# Tuning an antibody against ycf27

The target was the putative transcriptional regulator ycf27 from Actinomycetota, or possibly one domain of it. The site combined a helix, the strands and loops beside it, and a C-terminal stretch rich in acidic residues and proline.

Target sequence: MSEAPVADTPTVLVVDDEEDLRDIMRRMLERKGYAALTAGDPDEAISVCRDHPGVIDVLVTDLTLPGGKSGGELAGTVIKMRPGTGVVFISGLPKDIAVTKGLVGDDALLVKKPFTADALLEALKRVLRDEAERDDPPPN

Starting antibody Fv: VH: EVQLVQSGAEVKKPGSSVKVSCKASGYTSIKTFTHWVRQAPGQGLEWIGEISSYVNLENYNQKFKDRATLTVDKSTSTAYMELSSLRSEDTAVYYCARPSPFLSSAQILDIWGQGTLVTVSS VL: DIQMTQSPSSVSASVGDRVTITCKASQGISNDLAWYQQKPGKSPKLLIYAANNLQSGVPSRFSDSGSGTDFTLTISSLQPEDFATYFCQQYYSNVLTFGGGTKVEIK

Co-folded model of the target and the binder:
Amino acid sequence: MSEAPVADTPTVLVVDDEEDLRDIMRRMLERKGYAALTAGDPDEAISVCRDHPGVIDVLVTDLTLPGGKSGGELAGTVIKMRPGTGVVFISGLPKDIAVTKGLVGDDALLVKKPFTADALLEALKRVLRDEAERDDPPPN
Amino acid sequence: EVQLVQSGAEVKKPGSSVKVSCKASGYTSIKTFTHWVRQAPGQGLEWIGEISSYVNLENYNQKFKDRATLTVDKSTSTAYMELSSLRSEDTAVYYCARPSPFLSSAQILDIWGQGTLVTVSS
Amino acid sequence: DIQMTQSPSSVSASVGDRVTITCKASQGISNDLAWYQQKPGKSPKLLIYAANNLQSGVPSRFSDSGSGTDFTLTISSLQPEDFATYFCQQYYSNVLTFGGGTKVEIK
Repeated sequence: MSEAPVADTPTVLVVDDEEDLRDIMRRMLERKGYAALTAGDPDEAISVCRDHPGVIDVLVTDLTLPGGKSGGELAGTVIKMRPGTGVVFISGLPKDIAVTKGLVGDDALLVKKPFTADALLEALKRVLRDEAERDDPPPN
Repeated sequence: EVQLVQSGAEVKKPGSSVKVSCKASGYTSIKTFTHWVRQAPGQGLEWIGEISSYVNLENYNQKFKDRATLTVDKSTSTAYMELSSLRSEDTAVYYCARPSPFLSSAQILDIWGQGTLVTVSS
Repeated sequence: DIQMTQSPSSVSASVGDRVTITCKASQGISNDLAWYQQKPGKSPKLLIYAANNLQSGVPSRFSDSGSGTDFTLTISSLQPEDFATYFCQQYYSNVLTFGGGTKVEIK
């Protein structure tokens, strides 16, 4: 008995101004069964969000981006456009410091640079689990 | 079901400030945006701004940028809108509003508070 | 800011009438428009968004049409509970703007 094809692949939008890191993350995601979209700056990321016909399950964004916008500002715009999109931040700062500096909120999921592939993939699994629970709220 | 309950009506003198509260109850998303909208007597709706504590974002209508301050107290699930340097033209019903988590945009205002009348008179 | 021009400002109608309200944006807003109903002394209530996505509990006599800059709300057969003020709102930009409102009154 042949298996039916898998209908959905999680789609991740990766935003980072550093081309080499962006490409590394894209390949890592694709190897693990994610579809990857990429952007080098906030304006490109917003264009992807406006134009992409399917679901974007997760935004992965560096907190530091070109053009004067922070990754937090980008994430806010993306969430407004696509409320179901989970967010993972990447930063050279520990979360406590990023929160204290006002770069992200207290509940944000942040992966500190340098990071392993396992750390990024665990963050993705966590945010995807959290979004699935939001879309199917608990009984009561 | 999310309910937004706002603080009671206020009478203020010109030049003073007002701080309106908006308490959320029921199921809420940590990624939600709280919007503030006002309506002067017999007039239309005017967006003041929005706030999300998740991404630490505040966005204001340019008209209010220098006088309005939006804050959130996550421990009490309460949003606040403070408007300073009040004038008689600021007399209005002030609403808080939120998108439902199931809508296609966080800027579609599905859940509204009951409104808070602020009267500015000498 | 995207200006929303709504017409007419008021309409007198009878129960059973078809009522049409228009909303025009000062620039293209794709389908990023919502319609609200407001009764005296009450908060606005979301009716429709993004071209005929009726909010739960909204009767099917409400519909909208249009895209880009020109939008129309239609009430196919006016009921007594539909006498209210109606507002359009664009959500294309980060700065939300509303139309001036249309009051639907009993003739």

All structures and binding effects here were computed, and only experiments could confirm them. A script chose the mutations, applying each set to the best design so far, called the parent. Antibody residues are marked heavy or light, and unmarked residues belong to the target. Numbering is sequential along each chain.

## 1. Heavy V55T and P101Y

Heavy V55, in CDR-H2, rested against A75 and G76 on the target helix, while heavy P101, in CDR-H3, had no stable contact. Predicted affinity fell sharply, and the parent was kept. No reliable bound structure emerged, so the cause could have been the polar threonine, the bulky tyrosine or both.

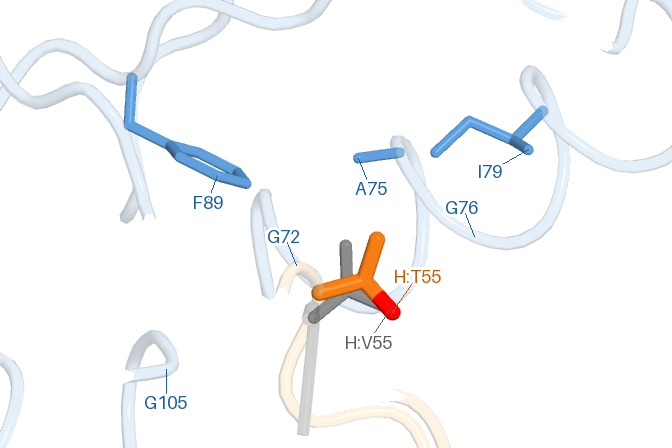
Heavy V55T near A75, G76 and I79, with the old side chain gray, the new one orange and target residues blue. Throughout, dashed lines are the polar contacts of just the one model drawn; only those that persist from model to model count as bonds in the text.

## 2. Heavy S100N

Heavy S100, in CDR-H3, had no lasting contact with the target. Computed binding hardly moved, and the parent stayed. Asparagine found no partner either, which probably left its amide with nothing to contribute.

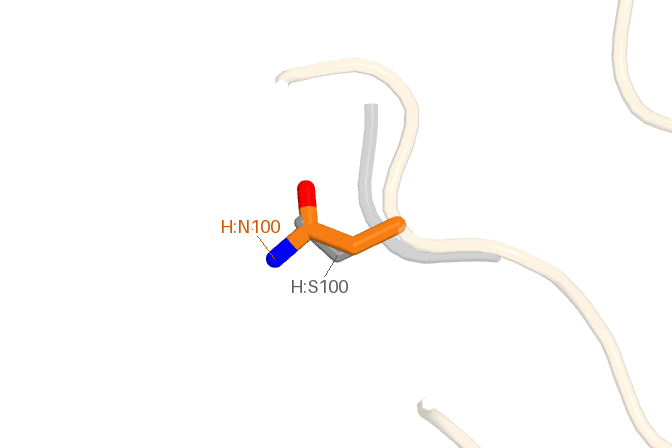
Heavy S100N, with no target residue close enough to be drawn.

## 3. Heavy F33W and F102Y

Heavy F33, in CDR-H1, lay against G76, I79 and K80, and heavy F102, in CDR-H3, met D135 and P137 in the tail. The pair was predicted to strengthen binding, and this design became the parent.

Tryptophan packed against G76 and K80, while tyrosine hydrogen-bonded to the D136 backbone. A broad ring may suit the helix surface that glycine leaves open, and a hydroxyl may suit the polar tail, but neither mutation was tested alone.

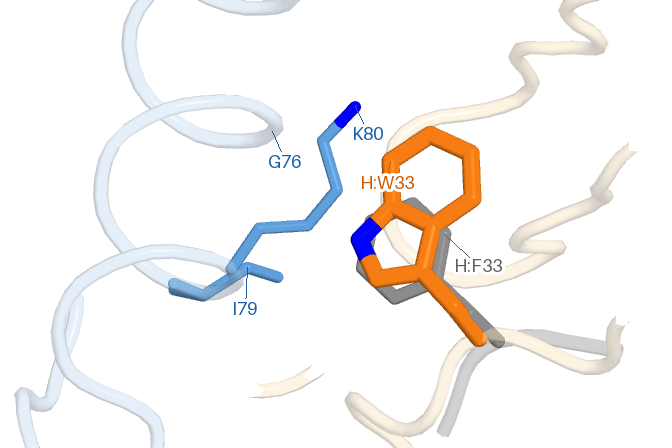
Heavy F33W beside G76, I79 and K80.

## 4. Heavy Y27H and light D32F

Heavy Y27, in CDR-H1, leaned on R134 and hydrogen-bonded to its backbone. Light D32, in CDR-L1, had no regular target partner. Computed binding went down steeply, and both mutations were dropped. Histidine may have been too short to replace tyrosine, though the complex was too uncertain to show this.

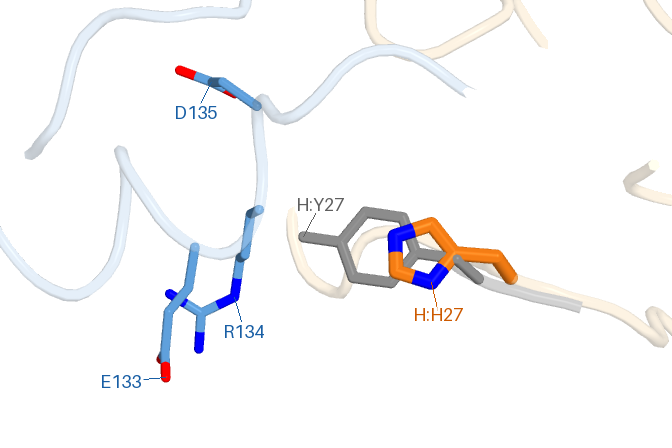
Heavy Y27H near E133, R134 and D135.

## 5. Heavy S53A and Q107T

Heavy S53, in CDR-H2, grazed G105, and heavy Q107, in CDR-H3, lay against K80. Predicted affinity held about level, so the parent remained. Alanine still just brushed G105, while threonine kept the K80 packing and added a backbone-to-backbone hydrogen bond. The extra contact brought no clear benefit.

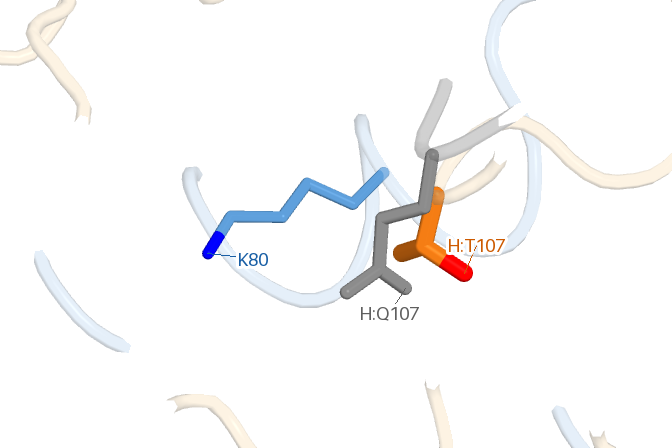
Heavy Q107T beside K80.

## 6. Heavy I30Q and light Y92D

Heavy I30, in CDR-H1, packed against D107, while light Y92, in CDR-L3, only skimmed R50. The mutations left computed binding essentially unchanged and were not kept. Glutamine preserved the D107 contact and aspartate made no stable one, suggesting that neither original side chain was essential.

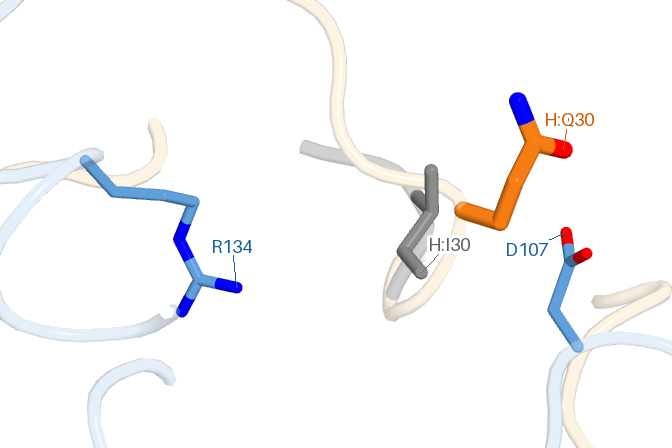
Heavy I30Q near D107 and R134.

## 7. Heavy Y54G and Y102H

Heavy Y54, in CDR-H2, nestled against V87, D107 and A108 and shared a backbone hydrogen bond with G105. Heavy Y102 bonded to the D136 backbone. This design was predicted to weaken binding greatly and was discarded.

It gave no dependable bound structure. Glycine removes an entire ring and loosens the backbone, a plausible cause, although the histidine may also have contributed.

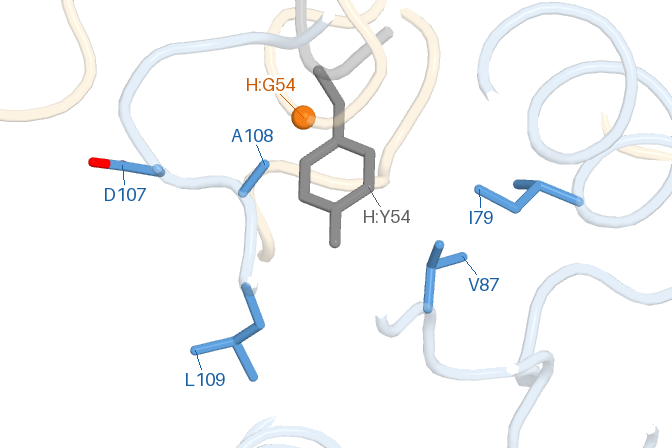
Heavy Y54G among I79, V87, D107, A108 and L109.

## 8. Heavy N59H and P101K, light L54K

Heavy N59, in CDR-H2, brushed K80, and heavy P101 just reached P83. Light L54, in CDR-L2, had no persistent contact. Predicted affinity rose, and all three mutations passed into the new parent.

Heavy K101 hydrogen-bonded to the E131 backbone, packed against R134 and bonded to D136 through its own backbone. Heavy H59 and light K54 gained no contacts, making heavy K101 the likeliest contributor. Lysine brings positive charge to an acidic region, along with a backbone NH that proline lacks. Heavy V2 also picked up contacts with the tail.

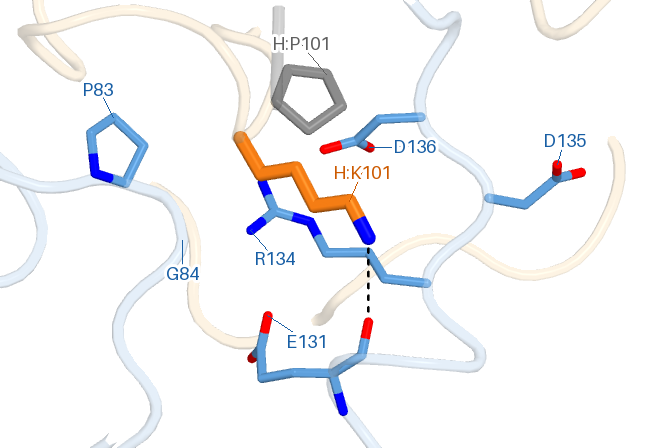
Heavy P101K near P83, E131, R134 and D136.

## 9. Heavy K101F and Y102W, light S56I

Heavy K101 engaged E131, R134 and D136, and heavy Y102 now lay along D136 through P139. Light S56, in CDR-L2, touched N140 and bonded to its backbone. Computed binding went down, leaving the parent in place.

Phenylalanine packed against D135 and D136, tryptophan against D136 and P139, and isoleucine against P139, but none formed a hydrogen bond. Trading polar contacts for greasy ones probably suited this acidic tail poorly.

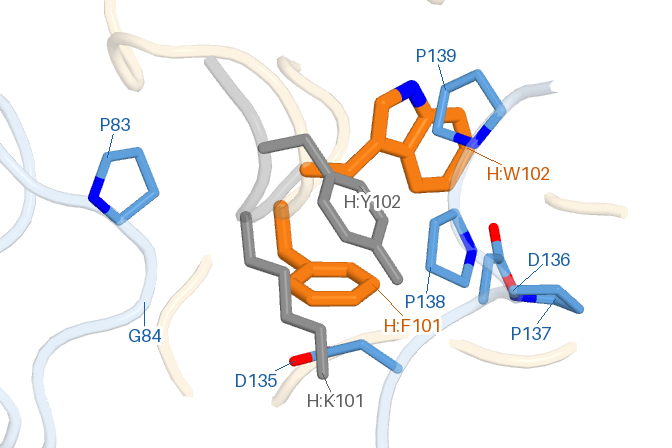
Heavy K101F and Y102W near P83, G84 and the stretch from D135 to P139.

## 10. Heavy H59N and K101R

Heavy H59 lightly touched K80, while heavy K101 held its contacts with E131, R134 and D136. With asparagine restored and arginine introduced, predicted affinity fell, and the parent stayed.

Arginine added a salt bridge to E131 and contacts with G84, but brought its charge close to the positive R134. Heavy Y27 also lost contacts with R134 and D135. Repulsion and rearrangement may have outweighed the salt bridge, though the reversion at heavy 59 could have mattered too.

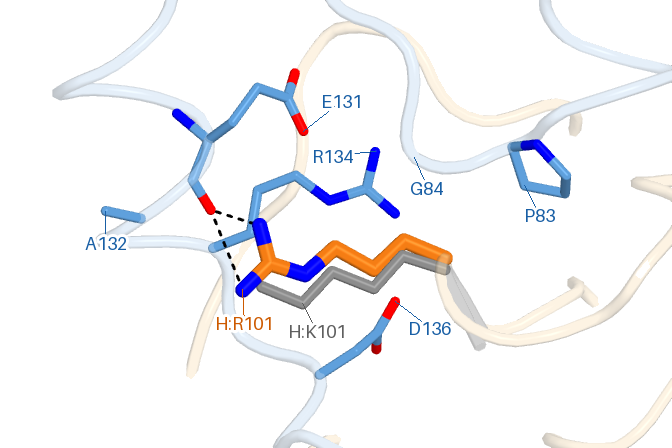
Heavy K101R near G84, E131, R134 and D136.

## 11. Heavy S100N and Q107N

In this parent, heavy S100 rested against D136 and heavy Q107 only grazed K80. Computed binding went up, and both mutations were carried forward.

Heavy N100 kept the D136 contact and hydrogen-bonded to the P137 backbone, while heavy N107 packed against K80 and bonded to it. Either amide could have helped. Heavy S100N had made no difference in design 2, but the tail now lay within reach, so its value may have depended on the intervening mutations.

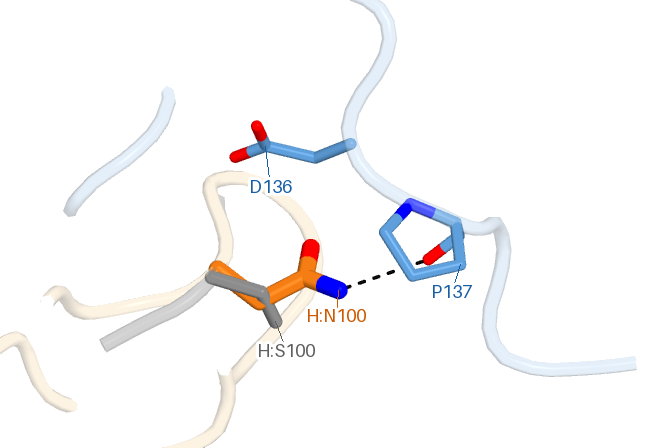
Heavy S100N beside D136 and P137.

## 12. Heavy N100S and K101P

These mutations restored the starting residues where heavy N100 met D136 and P137, and heavy K101 met G84, E131, R134 and D136. Predicted affinity dropped steeply, and the parent was retained.

Serine had no stable contact, and proline merely brushed P83 and R134. The hydrogen bonds at both positions vanished, supporting the idea that this pair anchored the tail.

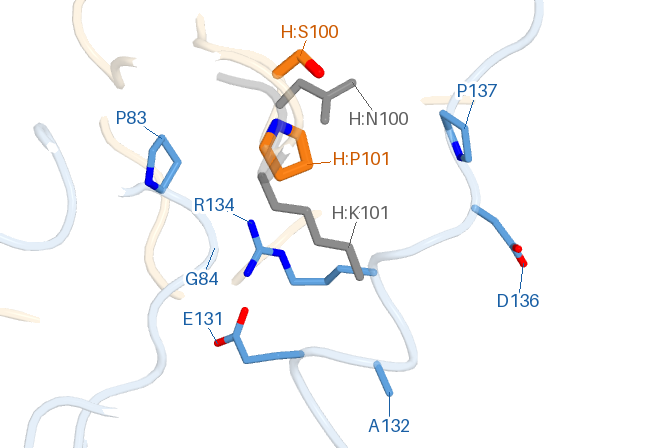
Heavy N100S and K101P near G84, E131, R134, D136 and P137.

## 13. Heavy P99R

Heavy P99, in CDR-H3, made only glancing contact with R134 and D136. This single mutation was predicted to weaken binding severely and was set aside. No trustworthy complex emerged, so contacts could not explain the loss. Proline may have shaped the loop, or arginine may have lacked room.

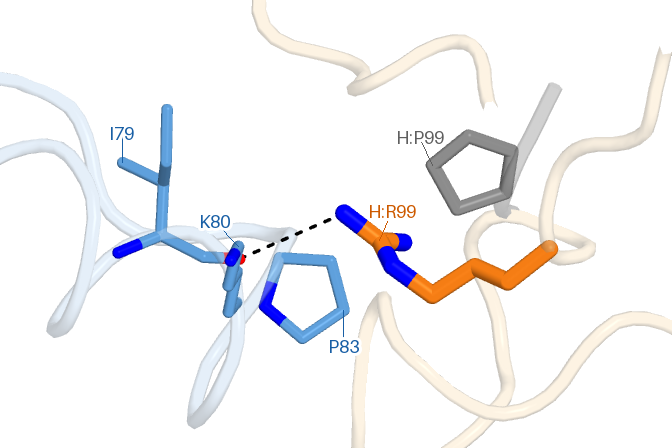
Heavy P99R near I79, K80 and P83.

## 14. Heavy T28I

Heavy T28, in CDR-H1, only just reached D135. Isoleucine raised the predicted affinity, making this design the parent.

The new side chain packed against D130 and R134, while heavy K31 lost its salt bridge to D130. Charged residues also have hydrocarbon segments, and isoleucine probably benefited from lying against them.

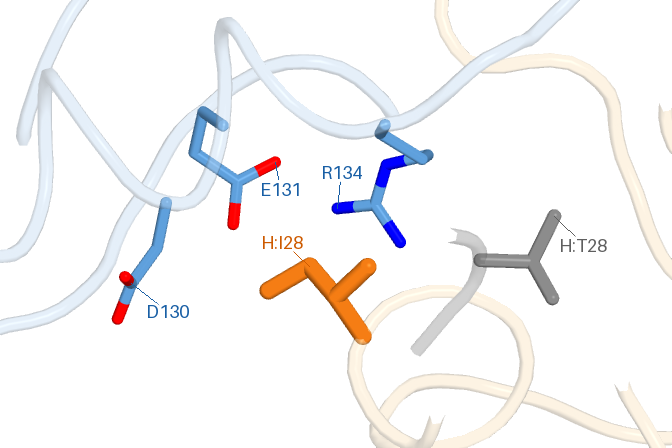
Heavy T28I near D130, E131 and R134, with the old binder laid onto the new pose.

## 15. Heavy V55Y and light K54S

Heavy V55 now sat against G72, and light K54 had no consistent target contact. Computed binding fell a long way, and neither mutation was kept.

Tyrosine reached A75, G76, I79 and V87, but heavy W33 lost its hydrogen bond to the G76 backbone and its packing against I79. Light S54 made no stable contact. The larger ring may have disturbed heavy W33 on the helix, although an effect of the light mutation could not be excluded.

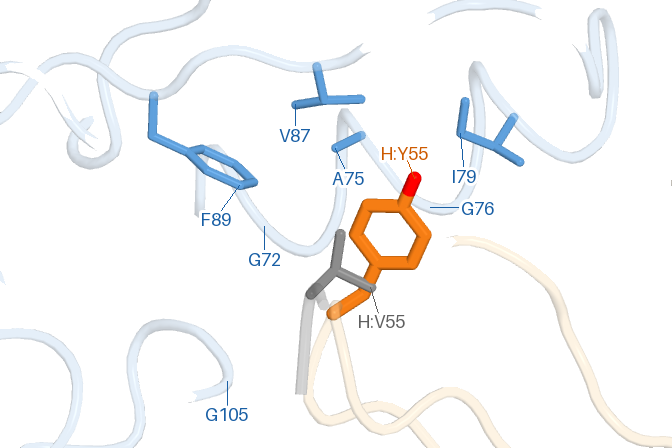
Heavy V55Y among G72, A75, G76, I79 and V87.

## What this target wants from a binder

Design 14 was the best overall, with predicted binding far stronger than at the start. It carried heavy T28I, F33W, N59H, S100N, P101K, F102Y and Q107N, plus light L54K.

Final sequence: VH: EVQLVQSGAEVKKPGSSVKVSCKASGYISIKTWTHWVRQAPGQGLEWIGEISSYVNLEHYNQKFKDRATLTVDKSTSTAYMELSSLRSEDTAVYYCARPNKYLSSANILDIWGQGTLVTVSS VL: DIQMTQSPSSVSASVGDRVTITCKASQGISNDLAWYQQKPGKSPKLLIYAANNKQSGVPSRFSDSGSGTDFTLTISSLQPEDFATYFCQQYYSNVLTFGGGTKVEIK

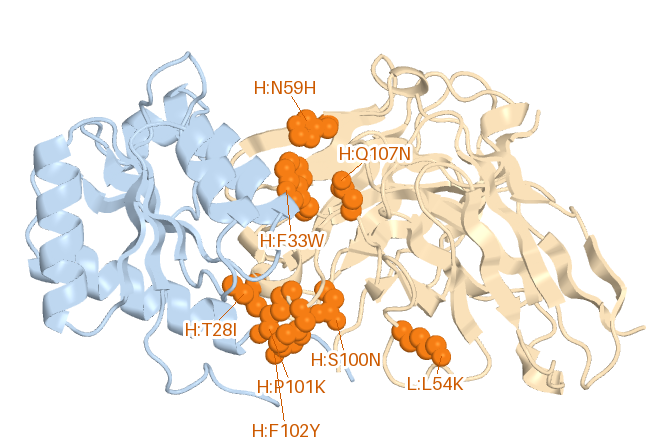
The final complex, with the target pale blue, the binder pale orange and side chains that differ from the start as orange spheres.

The heavy chain carried the modelled interface. On the helix, the predictions favored a broad aromatic at heavy 33 over G76, I79 and K80, with acidic heavy E50 and polar heavy N107 meeting K80. Nearby, they favored keeping tyrosine at heavy 54, against V87, F89, D107 and A108, and a compact valine at heavy 55.

Along the C-terminal stretch, the favored combination was an amide at heavy 100, lysine at heavy 101 and tyrosine at heavy 102, pairing hydrogen bonds to the target backbone with packing along the prolines. Hydrophobic isoleucine at heavy 28 gave the only predicted gain traced to a single mutation.

The predictions argued against arginine at heavy 99. They also disfavored designs that removed the heavy 54 ring, put histidine at heavy 27, made heavy 55 polar or bulky, or replaced heavy K101, although each of those changes came with other mutations.